# Antibody edits at an acidic site on a Halomonadaceae RNA-binding protein

A loop glutamate, set beside a patch of aliphatic side chains, marks this site on an RNA-binding protein from Halomonadaceae. The binder is an antibody Fv, numbered sequentially along each chain.

Target: MIAEAFGDTPELIDECARLVNAGIKRASCGLKVSYLAANERLPTVGQLTVVLDSLEAPVCIVALTSVTTCRFDEVTPAFAALEGEGDGTYAWWHREHVRFFQHEAAGLGVEFTDASELVLERFEKVFP

Starting design: VH: QITLKESGPTLVKPTQTLTLTCTFSGFFFLRVRTEYSWIRQPPGKALEWLASINWYGVKSYNPSLKSRLTVTKDTSKNQVVLTMTNMDPVDTATYYCARLGLSRSFYWGQGTLVTVSS VL: DIQMTQSPSSLSTSVGDRVTITCRASQDKYIYVAWYQQKPGKAPKLLIYDTSRLASGVASRFSGSGSGTDFTFTISSLQPEDVATYFCQQVEYYPYTFGQGTKLEIK

A model of the two together, with the target as the first chain:
């Protein structure tokens, strides 16, 4: 079992943790190159993850139900709605994830583009 | 909870190279993605950031000390290692290993005092 | 580089008094600051993160505020156990920088 937070600022991390705990946020995505750069395998269905808040306290446990990959420009409005962030729209999701992934890519020394590959994860809260 | 422990020599002579090891151990979150930093504090003086290495292995150095510093990470041993060349008595300080948390603030080790004298 | 200039460098006041410490960033880059307490021979302890958020287990008499270049740390009613040195910090931009510290004593 591993621990994870969603977001890159304390405010976003706490909000995403709240959304996951409420059953509203049921998906997330990350850069595939981030997994490669860290020598990490892609996660597997059934994997359990402890969701953390910004003070690293456990909030809930989720189980991974789906792992897929696609290009950033191939993410669907349906997937963006499953992430449950902001107003739930693709436009909001796109704007926030451009910001988020540009920042992450800069830290890796790579460029983020519409063609960048993502790992798309879907999950369900299993505890509490 | 992840704990940090600094180890290495407590006394070095001028011109020698200092090597410090930070060993991190945790209860059940050993795989939390994070950034580790080395920070020092001369007696009675301000904290000074030296170097960081993030989860992906990307290194960052204090520009004023960059030529003297090397930071590396061995994830299989849960260790971050700092090397600082050409030590001088002015480098006498407590050296801390610190982990950058999700709060954008540091979780600190206990520190190790390194004295540089002949 | 963002330098953090802290004032005052020392402060002596009475139990129950309000204490205010300031930190000024050399550039307005929309940073957030953390505040630490450090007692002699000990590593720093986090009190305030993200400028104004109270860390877990920290007494409510501690608070932080500010934006832009001006940041303030406050103890609403000083207690004997608050004797320590206090530091601000930014971690938004390399090099990471700290205020020089404020030594707080009780008189």
């Amino acid at each position: 079992m591993i621990a994870e937070a969603f977001g890159d600022t304390p405010e976003l991390i706490d909000e995403c943790a709240r959304l996951v705990n409420a059953g509203i946020k049921r998906a997330s995505c990350g850069l595939k190159v981030s997994y490669l750069a860290a020598n990490e395998r892609l996660p597997t269905v059934g994997q359990l993850t402890v969701v953390l808040d910004s003070l690293e306290a456990p909030v809930c446990i989720v189980a991974l139900t789906s792992v897929t990959t696609c290009r950033f420009d191939e993410v669907t409005p349906a997937f963006a709605a499953l992430e449950g962030e902001g107003d739930g729209t693709y436009a909001w999701w796109h704007r926030e994830h451009v910001r988020f992934f540009q920042h992450e890519a800069a830290g890796l020394g790579v460029e983020f583009t519409d063609a960048s590959e993502l790992v798309l994860e879907r999950f369900e809260k299993v505890f509490p | 909870q992840i704990t940090l422990k600094e180890s290495g020599p407590t006394l070095v002579k001028p011109t020698q190279t200092l090597t410090l090891t930070c060993t991190f151990s945790g209860f059940f979150f050993l795989r939390v993605r994070t950034e580790y930093s080395w920070i020092r504090q001369p007696p009675g003086k301000a904290l000074e950031w030296l170097a960081s290495i993030n989860w992906y292995g990307v290194k960052s150095y204090n520009p004023s000390l960059k030529s003297r510093l090397t930071v590396t990470k061995d994830t299989s041993k849960n260790q971050v290692v700092l090397t600082m060349t050409n030590m001088d008595p002015v480098d006498t300080a407590t050296y801390y290993c610190a982990r950058l948390g999700l709060s954008r603030s540091f979780y600190w080790g206990q520190g190790t005092l390194v004295t540089v004298s002949s | 580089d963002i330098q953090m200039t802290q004032s005052p460098s020392s402060l002596s006041t009475s139990v129950g008094d309000r204490v205010t410490i300031t930190c000024r960033a050399s550039q307005d880059k929309y940073i957030y600051v953390a505040w630490y307490q450090q007692k002699p021979g000990k590593a720093p302890k986090l009190l305030i993160y993200d400028t104004s958020r109270l860390a877990s287990g920290v007494a409510s008499r501690f608070s932080g505020s500010g934006s832009g270049t001006d940041f303030t740390f406050t103890i609403s009613s000083l207690q004997p156990e608050d004797v320590a040195t206090y530091f601000c910090q930014q971690v938004e931009y390399y090099p990471y920088t700290f205020g020089q510290g404020t030594k707080l004593e009780i008189k």

Every structure and effect here comes from computational prediction rather than measurement.

At the start, that glutamate, target Glu56, forms a salt bridge with heavy-chain Arg99, while heavy-chain Leu102 lies against target Ala5, Ile13, Leu52, Ser54 and Glu56. Each trial edits the best design so far, the incumbent, which stays unless bettered.

## Trial 1

Heavy-chain R33V + G101K + R104Y has a strongly negative predicted effect. Heavy-chain Arg104 originally rests on target Thr9 and Pro10, while the other edited residues only graze the target. The variant has no reliable pose, leaving the cause unresolved.

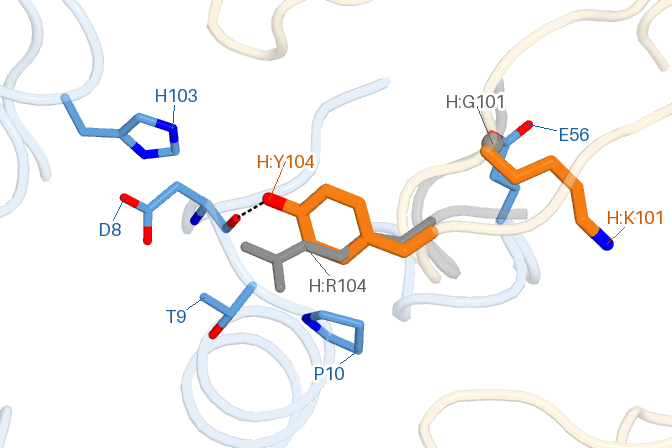
Heavy-chain R104Y + G101K near target Thr9, Pro10 and Glu56, with old side chains gray, new ones orange and target residues blue. Dashes in these pictures mark polar contacts in a single prediction; some don't hold up in repeat predictions, and the text doesn't count them.

## Trial 2

With heavy-chain W55Y + Y56L + L102I, predicted affinity falls sharply. No dependable pose emerges. Leucine cannot reproduce the hydrogen bonds from heavy-chain Tyr56 to target Ser34 and Glu104, and beta-branched isoleucine may fit the aliphatic patch less well.

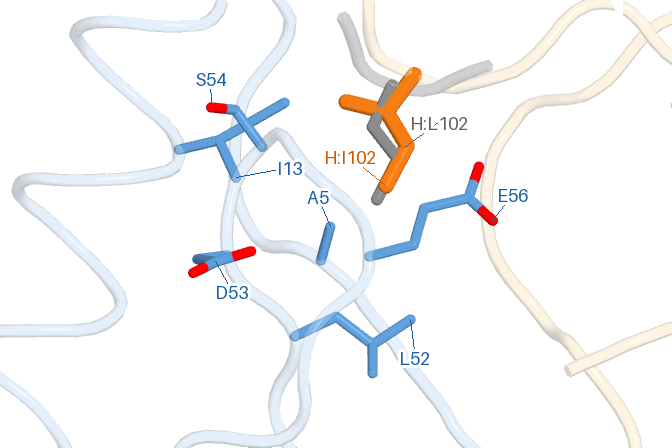
Heavy-chain L102I beside target Ala5, Ile13 and Leu52.

## Trial 3

Heavy-chain L102R + R104Y with light-chain D50R is far less likely to bind, by the model. Its placement is uncertain, but charge at heavy-chain position 102 plausibly suits the aliphatic patch poorly. Both other edits replace residues touching target Pro10.

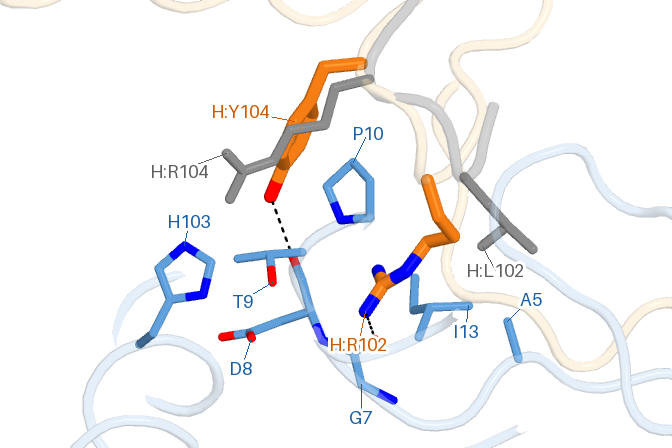
Heavy-chain L102R + R104Y near target Ala5, Pro10 and Ile13.

## Trial 4

The modelled interface deteriorates with heavy-chain V32N + V58N + S60Y + R104G. Glycine gives up the arginine's packing against target Thr9 and Pro10, and light-chain Tyr49 loses its hydrogen bond to target Ser54. Light-chain Asp50 also approaches target Glu11, possibly adding repulsion.

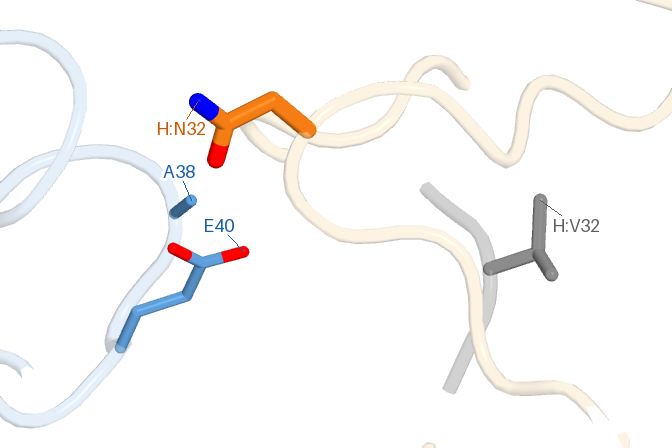
Heavy-chain V32N near target Ala38 and Glu40, with the old binder overlaid on the new pose.

## Trial 5

For heavy-chain F28W + L102I + Y107L with light-chain Y49V, the predicted effect is negative. The tryptophan gains a hydrophobic seat on target Met1, Ala3, Val50, Leu52 and Pro58. Losses apparently outweigh it: the isoleucine misses target Ile13, the leucine leaves target Glu56, and the valine lacks the hydroxyl that bonded target Ser54.

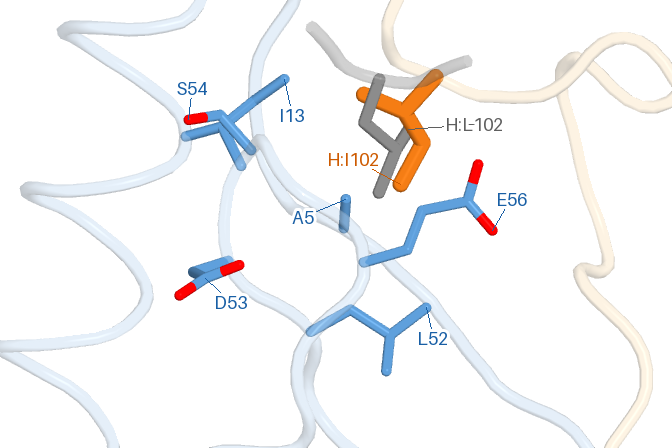
Heavy-chain L102I among target Ala5, Ile13 and Leu52.

## Trial 6

Heavy-chain S103F with light-chain Y49M + A55L makes predicted affinity fall steeply. The phenylalanine gains packing around target Pro10 and Ile13, but the hydrogen bonds from heavy-chain Ser103 and light-chain Tyr49 to target Ser54 disappear, as do those of heavy-chain Tyr56. Added bulk seems a poor substitute for these polar contacts.

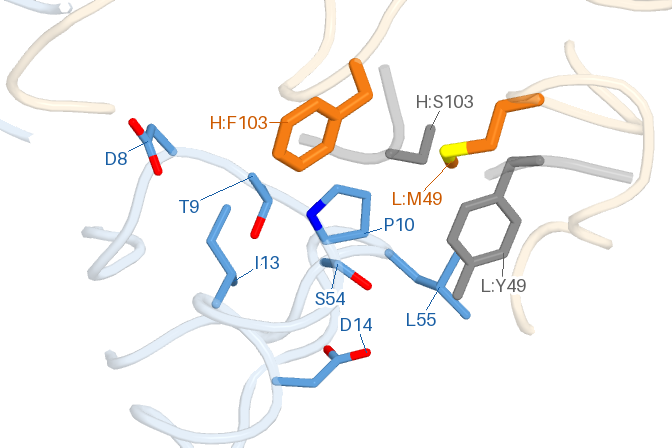
Heavy-chain S103F and light-chain Y49M around target Pro10, Ser54 and Leu55.

## Trial 7

Under heavy-chain V32M + R33W + Y56L + G101R, the modelled interface deteriorates badly. The pose shifts: the new arginine bonds to the backbone of target Leu55, while heavy-chain Leu102 leaves target Ala5, Leu52 and Ser54. Of the tyrosine's partners, heavy-chain Leu56 retains only target Ala37.

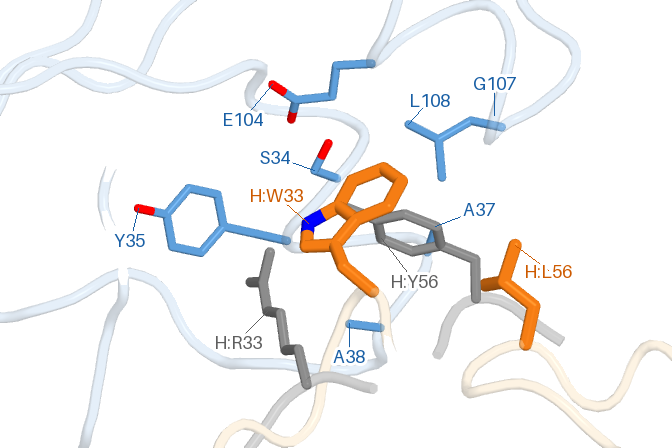
Heavy-chain Y56L + R33W near target Ser34, Ala37 and Leu108.

## Trial 8

Heavy-chain F28V + Y56I + R99L with light-chain S56W has a large negative predicted effect. The model cannot settle on a pose. Losing the tyrosine ring and the charge that pairs with target Glu56 may both contribute.

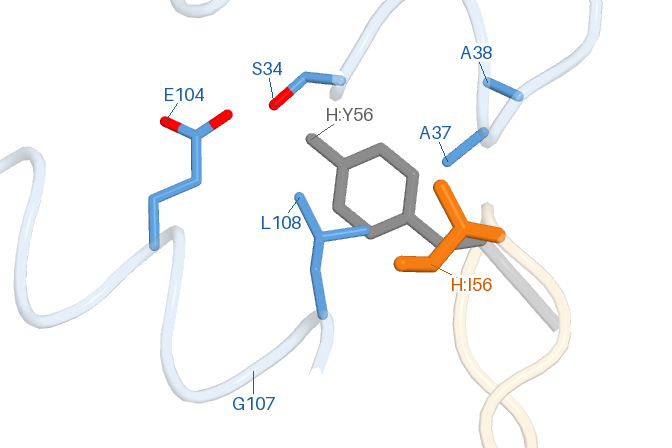
Heavy-chain Y56I, overlaid on the earlier pose, near target Ser34, Glu104 and Leu108.

## Trial 9

By the model, heavy-chain L102Y + S103T + Y107R is much less likely to bind. The original residues together hold target Ser54 and Glu56. Tyrosine may be too large for the adjoining patch, though no trustworthy pose confirms this.

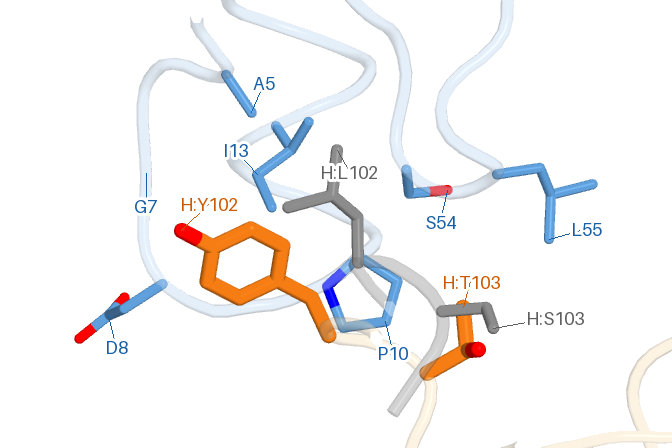
Heavy-chain L102Y + S103T near target Ala5, Ile13 and Ser54.

## Trial 10

Heavy-chain V32N + S60Y with light-chain Y30D leaves predicted affinity about level, and the incumbent stays. Heavy-chain position 32 trades a glancing contact with target Ala3 for similar ones with target Ala38 and Glu40. Heavy-chain Phe28 settles onto target Met1, Val50 and Pro58 without evident net benefit.

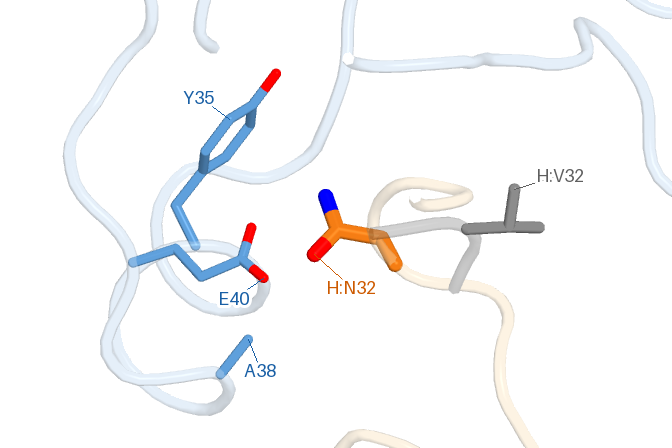
Heavy-chain V32N near target Ala38 and Glu40, with the old binder overlaid on the new pose.

## Trial 11

The predicted effect of heavy-chain V32I + R33D + R99G with light-chain Y49T is strongly negative. No reliable pose results. The edits remove side chains bonding to target Glu56 and Ser54 and make the binder more negative, probably a liability against this acidic surface.

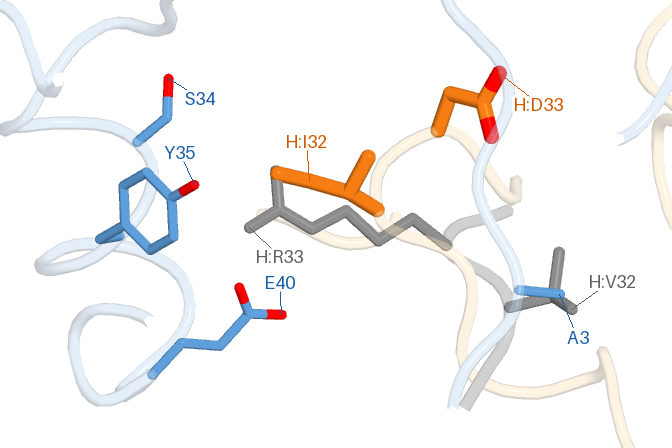
Heavy-chain V32I + R33D, overlaid on the earlier pose, near target Ala3, Ser34 and Glu40.

## Trial 12

With heavy-chain L102E + Y107P and light-chain Y49R, predicted affinity falls heavily. The new contacts are uncertain, but glutamate would bring an acid into the aliphatic patch beside target Glu56, and proline may distort the binder's loop.

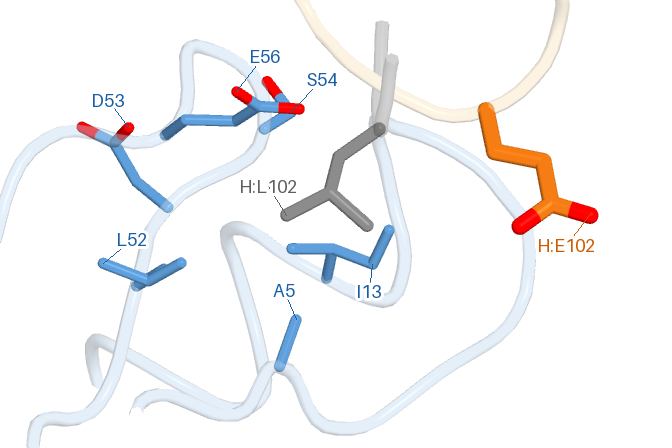
Heavy-chain L102E, overlaid on the earlier pose, near target Ile13, Leu52 and Glu56.

## Trial 13

Heavy-chain N54H + W55N + L102I with light-chain D50N makes the modelled interface deteriorate severely. The isoleucine loses target Ala5 and Leu52, and heavy-chain Asn55 only brushes the helix the tryptophan leaned on. Hydrogen bonds from heavy-chain Tyr56 and Ser103 also vanish.

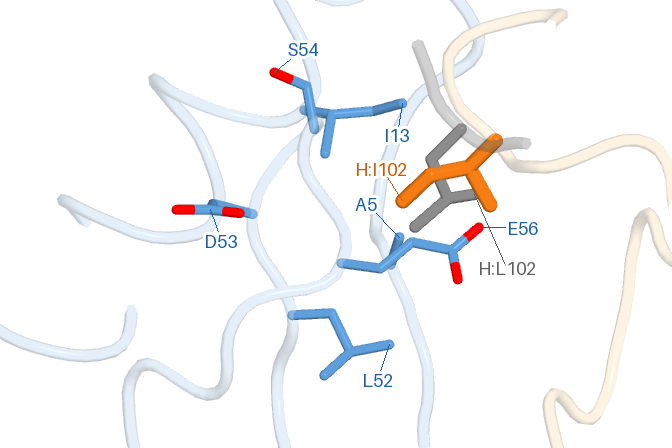
Heavy-chain L102I near target Ile13, Ser54 and Glu56.

## Trial 14

With heavy-chain F29E + L30I + V32N + W55K, predicted affinity rises, and the variant becomes the incumbent. Where phenylalanine simply rested on target Ala3, heavy-chain Glu29 pairs backbone to backbone with target Met1 and Ala3, despite lying near target Glu40. Heavy-chain Lys55 replaces tryptophan packing on that acid with a salt bridge.

Heavy-chain Ile30 reaches target Leu52, heavy-chain Asn32 bonds to the backbone of target Ala5, and heavy-chain Phe28 covers target Met1, Val50 and Pro58. Backbone pairing and charge matching plausibly help, but no edit is isolated.

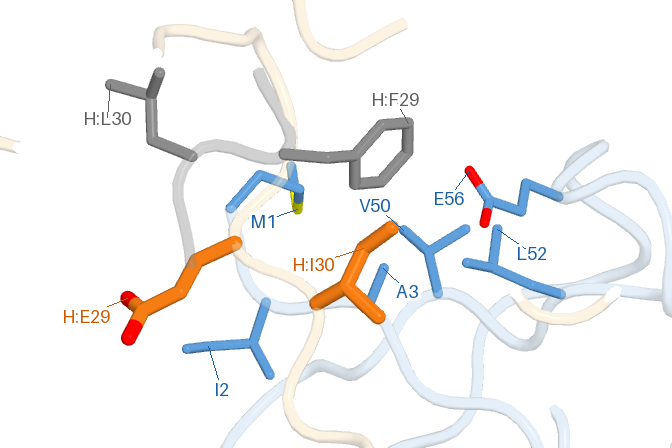
Heavy-chain F29E + L30I beside target Met1, Ile2, Ala3 and Leu52.

## Trial 15

Heavy-chain E29D + V58Q with light-chain Y32V has a positive predicted effect and becomes the incumbent. The shorter aspartate keeps hydrogen bonds to target Met1 and Ala3 and no longer sits close to target Glu40. Heavy-chain Arg33 gains salt bridges to target Glu4 and Glu40, although heavy-chain Asn32 releases target Ala5. Better electrostatics may explain the gain, but the other edits, despite little contact, could contribute.

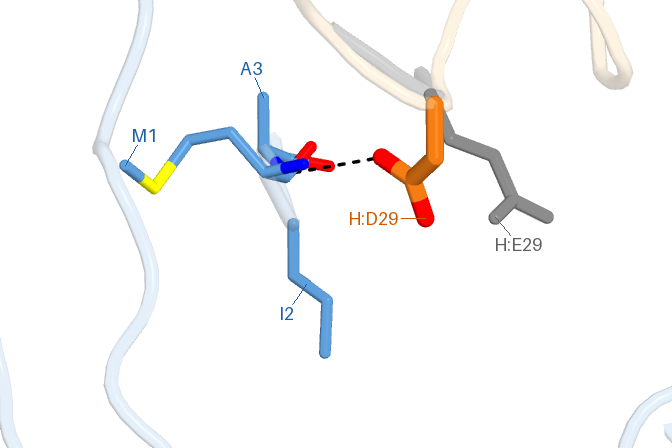
Heavy-chain E29D beside target Met1, Ile2 and Ala3.

## Trial 16

Heavy-chain I30L + Q58N with light-chain I31T + T51S is less likely to bind, by the model. The leucine packs more closely than isoleucine, against target Ala3 and Leu52. However, heavy-chain Phe28 and Asp29 lose contacts with target Met1, and heavy-chain Arg33 loses its bridge to target Glu4, suggesting a displaced loop.

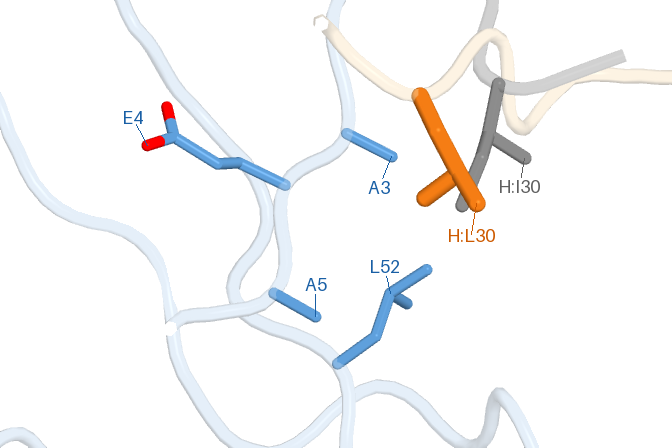
Heavy-chain I30L near target Ala3 and Leu52.

## Trial 17

The modelled interface deteriorates greatly with heavy-chain F28S + D29K + R99I + G101A. Serine vacates the phenylalanine's hydrophobic seat, lysine loses the pairing with target Met1, and isoleucine cannot bridge to target Glu56. The salt bridges of heavy-chain Arg33 also go, though heavy-chain Arg31 picks up target Glu4.

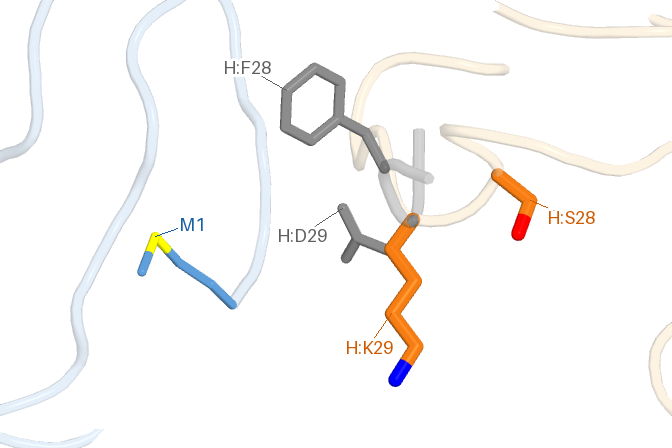
Heavy-chain F28S + D29K near target Met1, with the old binder overlaid on the new pose.

## The resulting design and the target's preferences

The best design comes from trial 15 and carries heavy-chain F29D + L30I + V32N + W55K + V58Q with light-chain Y32V. Its interface is confidently modelled, and its predicted affinity is far above the starting design's.

Final design: VH: QITLKESGPTLVKPTQTLTLTCTFSGFFDIRNRTEYSWIRQPPGKALEWLASINKYGQKSYNPSLKSRLTVTKDTSKNQVVLTMTNMDPVDTATYYCARLGLSRSFYWGQGTLVTVSS VL: DIQMTQSPSSLSTSVGDRVTITCRASQDKYIVVAWYQQKPGKAPKLLIYDTSRLASGVASRFSGSGSGTDFTFTISSLQPEDVATYFCQQVEYYPYTFGQGTKLEIK

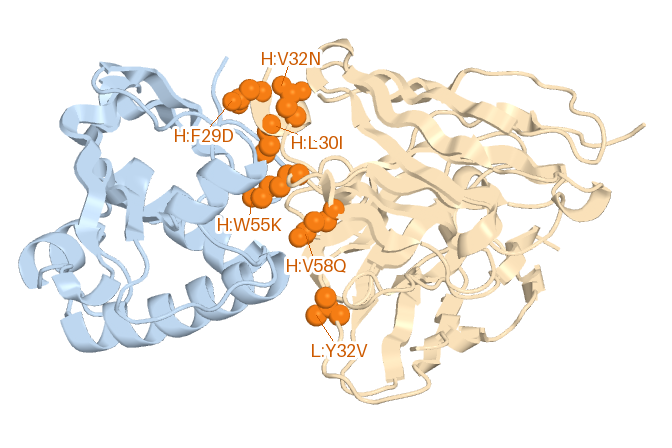
The final complex, with the target pale blue, the binder pale orange and side chains changed from the start as orange spheres.

The predictions favor leucine at heavy-chain position 102 on the aliphatic patch, heavy-chain Arg99 opposite target Glu56, and hydrogen bonds to target Ser54 from light-chain Tyr49 and the backbone of heavy-chain Ser103. Around these, heavy-chain Tyr56 packs against the target's helices, heavy-chain Arg104 covers target Pro10, and light-chain Arg53 pairs with target Asp14.

At the target's N-terminus, they favor an aromatic ring at heavy-chain position 28, backbone pairing from a short polar residue at heavy-chain position 29, and heavy-chain Arg33 facing target Glu4 and Glu40.

They disfavor charge, aromatic bulk or beta-branching at heavy-chain position 102, aliphatic replacements for heavy-chain Tyr56 or Arg99, and packing gained at the expense of backbone hydrogen bonds. Because every trial combines edits, each single-position preference remains an inference.